# Interface changes in a minibinder against a ferritin/DPS domain-containing protein

The target was a ferritin/DPS domain-containing protein from Pseudomonadota.

Target sequence: MGQRLLPQNLIELYVHALAIERDAFKRFVELERYMRDVGYDYIADEFERIGREEQEQYEALAIGTAERDLPPLAEWEYAWHYLGPQQPRAEPPKSAREALAIALATERRAQNFYLDVAEHAPDDSVCAFAAEMATDEQRHVQRLEELLAREPLPAKSQDDDAEPVRR

Starting binder sequence: PPLSPEERLEREARLLIHYAVFAIKFADIRRAAREAGGSKAEAAEIMIDELRRMLREEDLDEDVRQAAEDYIAGLERKKREQ

Here is the predicted structure of the unmutated complex.
Amino acid sequence: MGQRLLPQNLIELYVHALAIERDAFKRFVELERYMRDVGYDYIADEFERIGREEQEQYEALAIGTAERDLPPLAEWEYAWHYLGPQQPRAEPPKSAREALAIALATERRAQNFYLDVAEHAPDDSVCAFAAEMATDEQRHVQRLEELLAREPLPAKSQDDDAEPVRR
Amino acid sequence: PPLSPEERLEREARLLIHYAVFAIKFADIRRAAREAGGSKAEAAEIMIDELRRMLREEDLDEDVRQAAEDYIAGLERKKREQ
Repeated sequence: MGQRLLPQNLIELYVHALAIERDAFKRFVELERYMRDVGYDYIADEFERIGREEQEQYEALAIGTAERDLPPLAEWEYAWHYLGPQQPRAEPPKSAREALAIALATERRAQNFYLDVAEHAPDDSVCAFAAEMATDEQRHVQRLEELLAREPLPAKSQDDDAEPVRR
Repeated sequence: PPLSPEERLEREARLLIHYAVFAIKFADIRRAAREAGGSKAEAAEIMIDELRRMLREEDLDEDVRQAAEDYIAGLERKKREQ
């Protein structure tokens, strides 16, 4: 089992980028549903926006590969191990802050992957592509950080007022 | 005459450089169009027009030409699937 932490060439990086963007899109679809189901429409709308951007990035990358014989995703999953195996939780997040933390972790792992490639790859074109992808991920990180900063820490558990604390 | 496996991989890597450039540009066009209230199809047409202008007006090497033609074909296919 080849345990390569970083792609060695542009073909490997491209396939990793496809998987990262697809998996991020899937994560945001599920996070949106969780927040929508419990009435945090404000947060759900932001997750939908980010998910749409992740889907757009995936589709743009996939257009160039439509007629190409690229390695299957399974051979490249070790990059996703570097990012962490993330599955939707069986239980929904308990608060807006928890959902935002999960979303932020997803984006930061993807950003860190691209930054590591940009810093360590021996090929300038691989570095340049990775740097551009890292820049795209940083926009999502900044948006999520701003949302998280607006969500105060949970109040004490006494919620006998008419409305719960929204996050 | 068929290319060796190594020669084929080198050609694929050269084409992927150009695909990456086109993909980054198209994703930017998509985002800008969406934020301006435009559609996915409008963004695709902008990208296709740009690539067709490039093919018509610039003296491109064969790899760039092939990558641009491939990307246009891919965009046209996606438009039909909507």

All structures and binding effects described here were predicted by computation, and none was measured experimentally.

## Helix 1 and its neighbours on the target

The first candidate carried L15E/I24N in binder helix 1. Leu15 had only grazed target Arg68, whereas Ile24 had rested against target Phe129 and Glu132. The pair was predicted to make a far looser binder than the starting design, which remained the incumbent. Glu15 formed a salt bridge with Arg68, but Asn24 scarcely reached the target, and in the shifted pose binder Leu16 left target Leu10 and Ile11. Losing hydrophobic contact at position 24 was a plausible cause, although the changes were not separated.

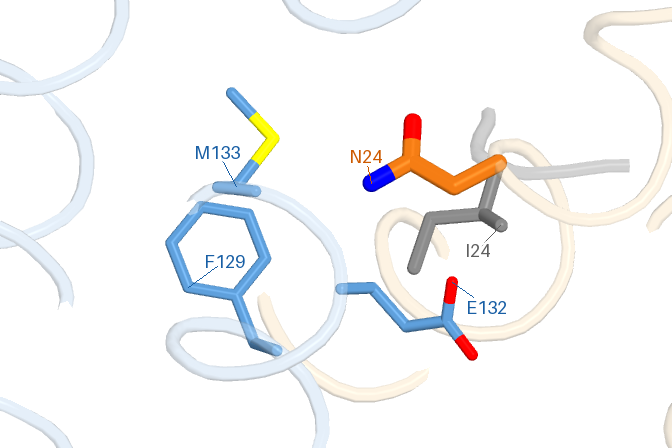
I24N beside target Phe129, Glu132 and Met133, with the old side chain gray, the new one orange and target residues blue. Dashes in these pictures mark polar contacts in a single prediction; the text goes by what most predictions agree on, which may be fewer bonds.

Y19R replaced a binder tyrosine that lay against target Tyr14, Gly64 and Arg68 and hydrogen-bonded to that arginine. With it in place, the modelled binder appeared to underperform the incumbent by a wide margin. No reliable pose emerged. In this sequence, trading an aromatic ring for a positive charge near Arg68 may have cost more than the other contacts could offset.

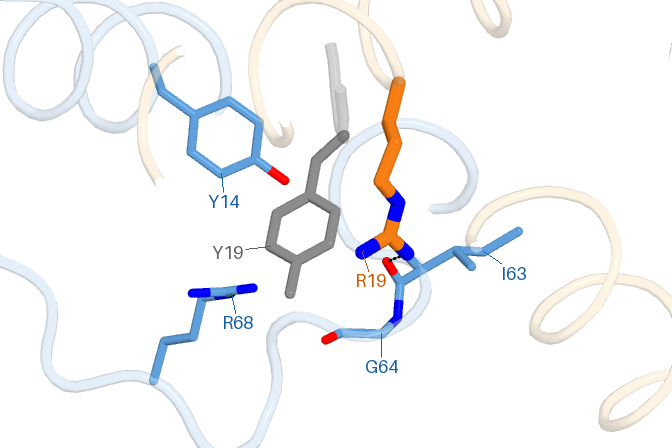
Y19R with target Tyr14, Ile63, Gly64 and Arg68.

L16I/R30P altered binder Leu16, nestled among target Leu10, Ile11, Tyr14 and Leu70, and binder Arg30, which formed salt bridges with target Glu56 and Glu59. With both in place, predicted binding fell sharply. The binder could not be placed with confidence. Proline probably disrupted helix 1, and the β-branched isoleucine may also have fitted the hydrophobic patch poorly.

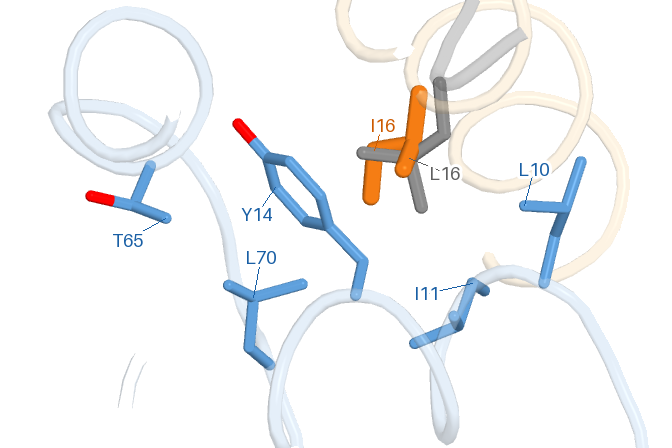
L16I among target Leu10, Ile11, Tyr14, Thr65 and Leu70.

I17A shortened a binder side chain that had contacted target Leu10 and Ser125. Introducing it gave an improvement in predicted binding, and this candidate became the incumbent. Ala17 merely brushed Leu10, so added contact did not explain the gain. Alanine may have relieved crowding or helped through its greater helix propensity.

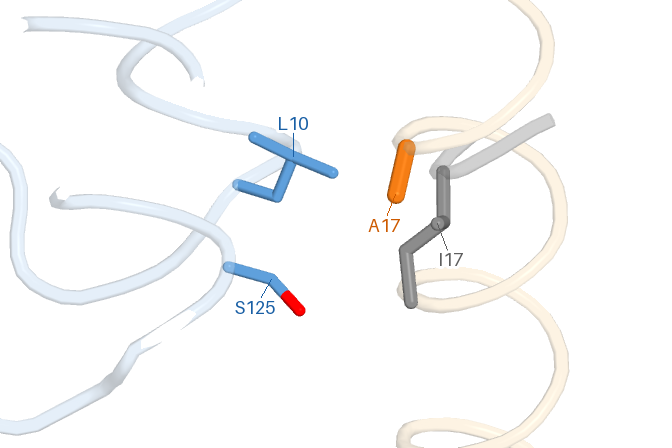
I17A beside target Leu10 and Ser125.

## The binding faces of helices 3 and 1

Y71L, made on the I17A background, replaced a helix 3 tyrosine that hydrogen-bonded to the backbone of target Ala60 and covered target Ile63 and Gly64. Computed affinity was greatly diminished versus the incumbent. Leu71 kept only the Ile63 contact, suggesting that hydrophobicity could not substitute for the reach and hydroxyl group of tyrosine.

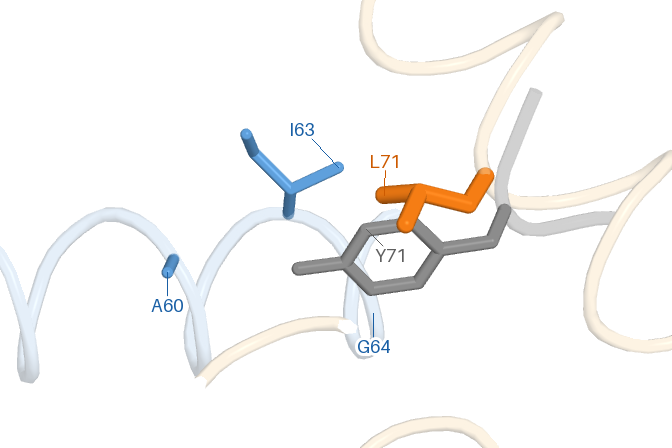
Y71L with target Ala60, Ile63 and Gly64.

A13R put a long, charged side chain in helix 1, where Ala13 had made marginal contact with target Leu10. The change was expected to make the binder much looser than the incumbent. The prediction gave no dependable binding geometry. Arginine may have been too large or too polar for the edge of this hydrophobic patch.

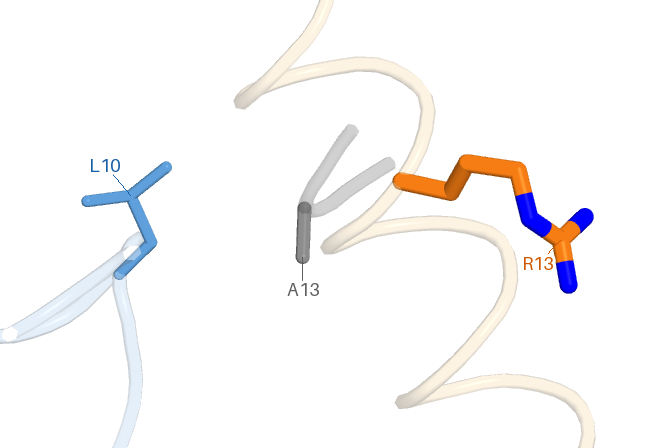
A13R laid onto the earlier design's pose, beside target Leu10.

R31L removed a binder arginine that leaned on target Glu53 and Arg139, despite sharing the latter's charge. With leucine there, the binder appeared to fall far short of the incumbent in predicted binding. Leu31 still touched Glu53 but no longer met Arg139. Any relief from repulsion was perhaps outweighed by the loss of reach and of a positive charge near Glu53.

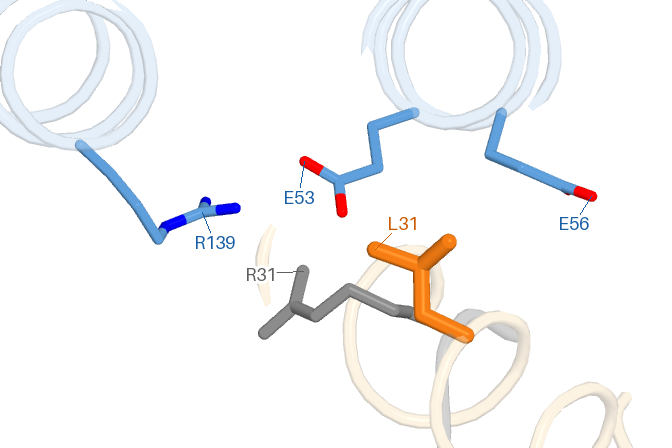
R31L with target Glu53, Glu56 and Arg139.

L16Q placed an amide where binder Leu16 had sat against target Leu10, Ile11 and Tyr14. With this change in place, computed binding dropped steeply. No well-defined complex was obtained. Glutamine is close to leucine in size, so the likely cost was burying a polar group against a largely nonpolar surface.

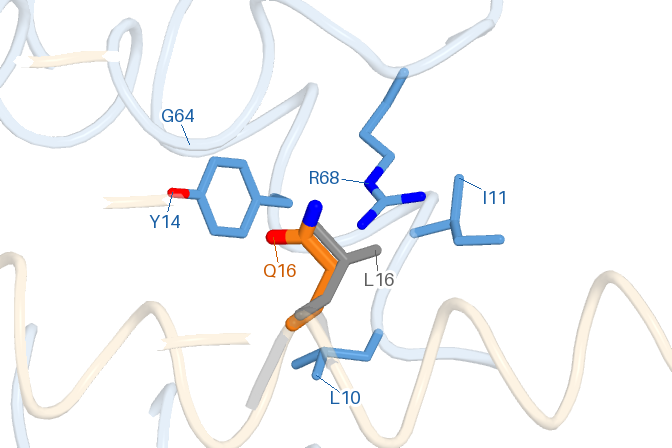
L16Q laid onto the earlier design's pose, with target Leu10, Ile11 and Tyr14.

A13Q returned to the binder alanine that skimmed target Leu10. Introducing glutamine brought a large decline in predicted binding. The pose was again uncertain. Because neutral glutamine fared like arginine, size or polarity seemed a better explanation at position 13 than charge alone.

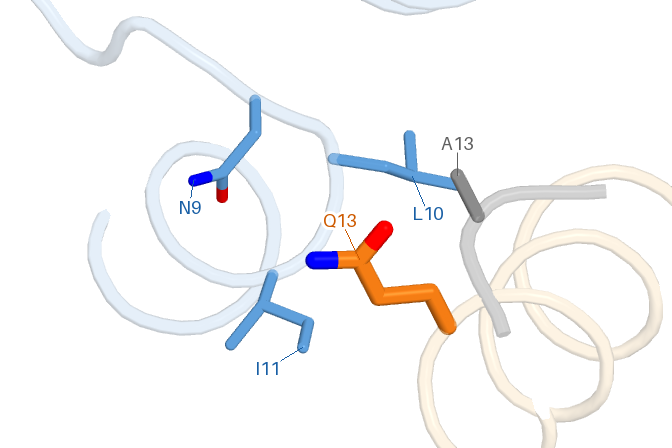
A13Q near target Asn9, Leu10 and Ile11.

## Helix 1 from Arg34 back to Tyr19

R34N changed a binder arginine that formed a salt bridge with target Glu56 and lay along the like-charged target Arg52. Predicted affinity was much lower than the incumbent's. Asn34 hydrogen-bonded to Glu56 but lost both the salt bridge and the Arg52 contact. It may have been too short for this site, and asparagine is also a poor helix former.

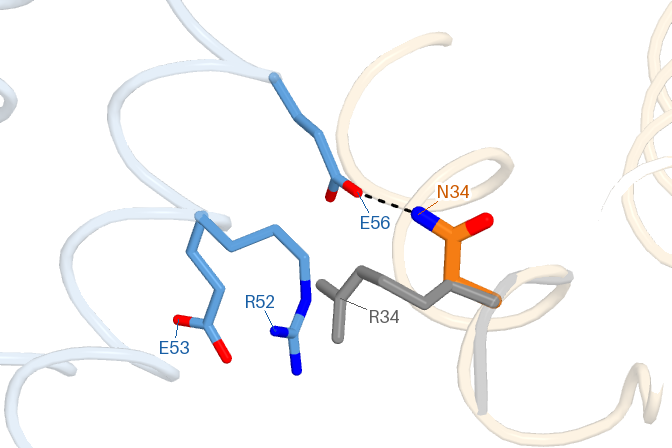
R34N with target Arg52, Glu53 and Glu56.

I24F enlarged binder Ile24, which in the incumbent contacted only target Glu132. The change was predicted to make a tighter binder, and it was carried forward with I17A. Phe24 spanned target Gln57, Phe129, Glu132 and Met133. Elsewhere, binder Glu12 reached target Ile11, and binder Leu16 regained target Leu70. The ring probably filled space between target helices that isoleucine had left open, consistent with the poor showing of the candidate bearing a small, polar asparagine here.

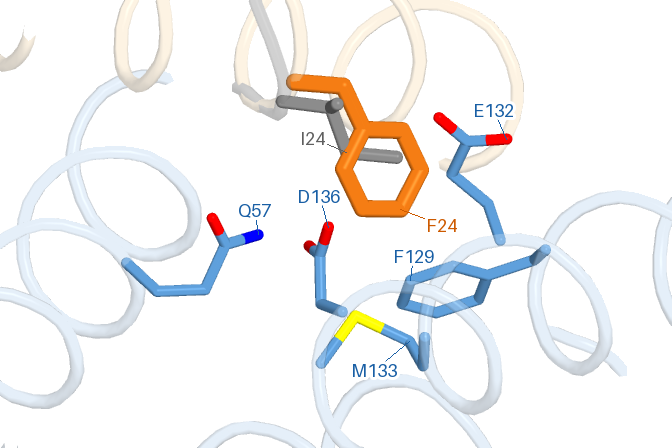
I24F among target Gln57, Phe129, Glu132, Met133 and Asp136.

Y19R/R30L replaced binder Tyr19, still against target Tyr14, Gly64 and Arg68, and binder Arg30, which touched target Glu56 and paired with target Glu59. With both in place, the modelled binder appeared to outbind the incumbent, and both changes were kept. Arg19 hydrogen-bonded to the Gly64 backbone and lay against target Gly64 and Ala66, although close to the positive Arg68. Leu30 retained the Glu56 contact, and binder Ala27 now met target Gln57.

Y19R alone had been strongly disfavored in the starting design, so its effect apparently depended on context. Leu30, the earlier Ala17 and Phe24, or some combination may have seated the helix so that arginine could be accommodated. Neither new change could be credited separately.

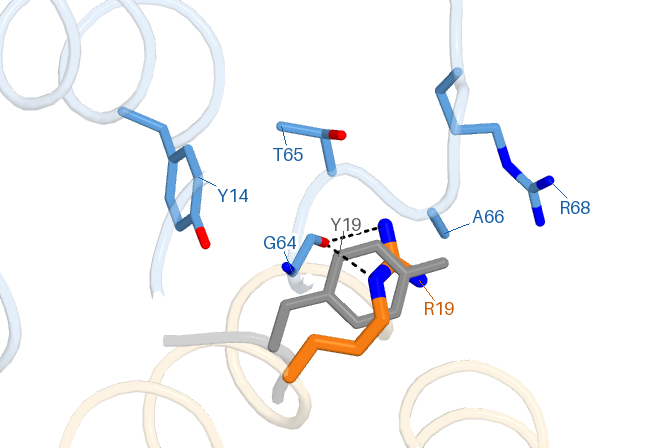
Y19R with target Tyr14, Gly64, Thr65, Ala66 and Arg68.

## Around target Ile63, the adjoining loop and the charged rim

L75R introduced a charge into helix 3, where binder Leu75 had rested on target Ile63. With it in place, predicted binding fell far below the incumbent's. No trustworthy pose was found. Binder Phe26 and Tyr71 also gathered around Ile63 in the incumbent, and arginine probably disturbed this hydrophobic cluster.

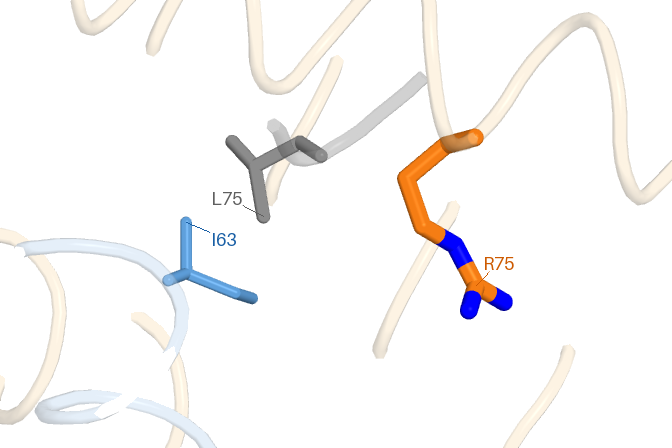
L75R laid onto the earlier design's pose, beside target Ile63.

R34H/R77K exchanged binder Arg34, which contacted target Arg52 and paired with target Glu56, and binder Arg77, which formed a salt bridge with Glu67 in the target loop. Introducing them produced no appreciable shift in predicted binding, and the incumbent stood. Lys77 preserved its salt bridge, while His34 gave up Glu56 but lay against Arg52 and hydrogen-bonded to it. Set beside R34N, this suggested that contact with Arg52 could matter more than the charge pair with Glu56.

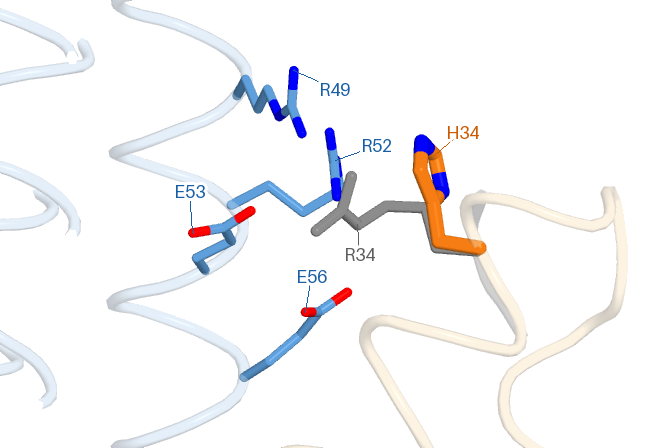
R34H with target Arg49, Arg52, Glu53 and Glu56.

E12Q/R19H altered binder Glu12, a salt-bridge partner of target Arg68, and binder Arg19, which lay against target Gly64 and Ala66. Computed affinity was roughly retained, and the changes were not adopted. Gln12 lost the salt bridge and only grazed target Ile11. His19 contacted target Tyr14 and hydrogen-bonded to Arg68 and the backbone of target Ile63. These gains may have balanced the losses, which included binder Tyr71's contact with Gly64.

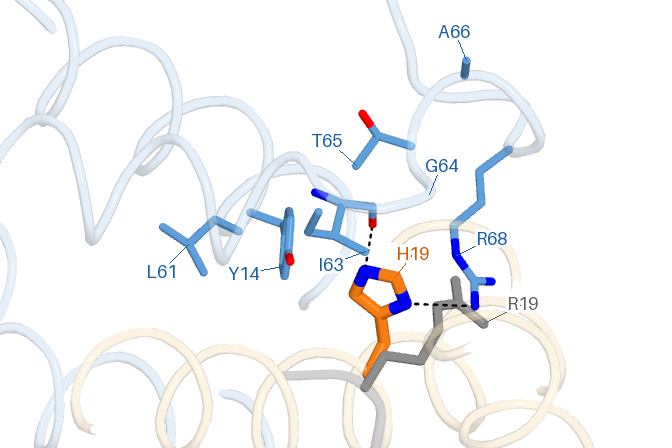
R19H with target Tyr14, Ile63, Gly64, Ala66 and Arg68.

L16M/Y71H changed binder Leu16, on target Leu10, Ile11 and Tyr14, together with binder Tyr71, on target Ala60, Ile63 and Gly64. The combination was predicted to make a far looser binder than the incumbent. Met16 kept leucine's partners, whereas His71 held only Ile63 and lost the backbone hydrogen bond. Binder Ala23 and Ala27 also parted from target Ala60 and Gln57, respectively. The resemblance to Y71L pointed to position 71, although a cost from methionine could not be excluded.

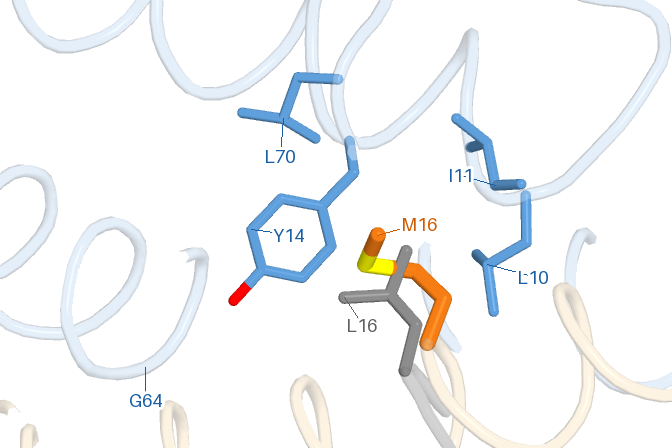
L16M among target Leu10, Ile11, Tyr14, Gly64 and Leu70.

E35D/R77I shortened binder Glu35, which sat near the like-charged target Glu53, and replaced binder Arg77, the partner of target Glu67. With these in place, the modelled binder appeared to match the incumbent, which was kept. Asp35 made no persistent target contact and Ile77 hardly reached Glu67, while binder Arg34 gained a salt bridge with Glu53. Either the Glu67 pairing contributed little, or more favorable electrostatics near Glu53 compensated for its loss.

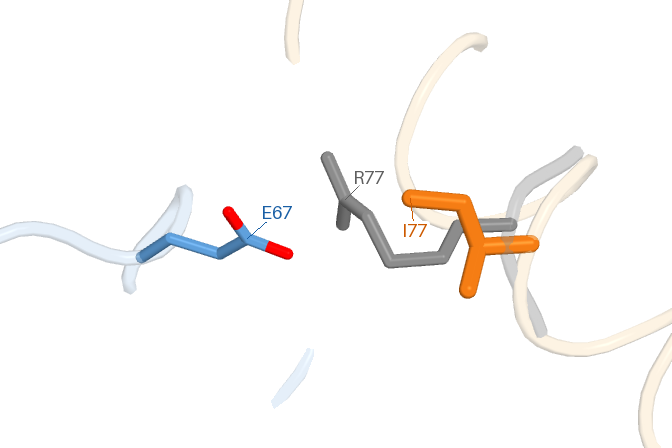
R77I beside target Glu67.

Y71K substituted lysine for the binder tyrosine that covered target Ile63 and Gly64 and hydrogen-bonded to the backbone of target Ala60. Predicted affinity was severely diminished versus the incumbent. No credible bound arrangement resulted. Like leucine and histidine, lysine presumably could not combine a broad, flat surface with a suitably placed hydrogen-bond donor.

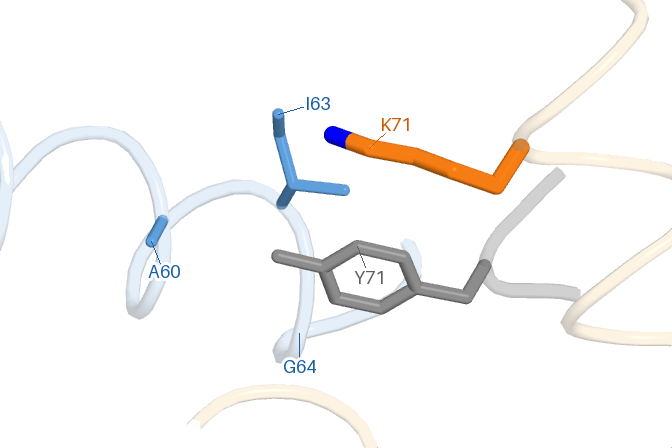
Y71K laid onto the earlier design's pose, with target Ala60, Ile63 and Gly64.

## The interface as a whole

The best design carried I17A/Y19R/I24F/R30L. It was predicted to bind far better than the starting design, with a confidently modelled interface.

Final binder sequence: PPLSPEERLEREARLLAHRAVFAFKFADILRAAREAGGSKAEAAEIMIDELRRMLREEDLDEDVRQAAEDYIAGLERKKREQ

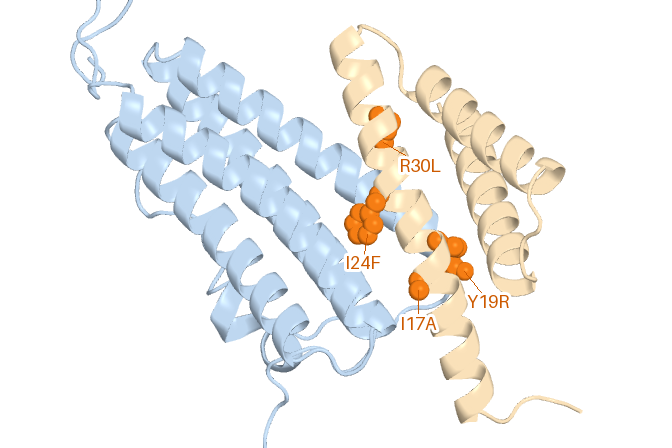
The whole final complex, with the target pale blue, the binder pale orange and side chains that differ from the start as orange spheres.

The predictions favored a binder anchored by hydrophobic and aromatic side chains on helices 1 and 3. Binder Leu16 covered target Leu10, Ile11 and Tyr14, and binder Phe24 lay between target Gln57, Phe129, Glu132 and Met133. Binder Tyr71 and Leu75 met target Ile63, with the tyrosine also bonding to the target backbone. Alanine was preferred at binder positions 13 and 17, and arginine over leucine at 31. Position 34 appeared to need a side chain able to reach target Arg52, such as arginine or histidine.

Binder Arg19 and Leu30 were favored together, with Ala17 and Phe24 already present. Within paired changes, histidine was tolerated at 19, as were substitutions at 12, 35 and 77. The predictions argued against long polar residues at 13, glutamine at 16, asparagine at 34, arginine at 75 and every tested replacement of Tyr71. On the weaker evidence of paired changes, they also disfavored a small polar residue at 24 and proline within helix 1.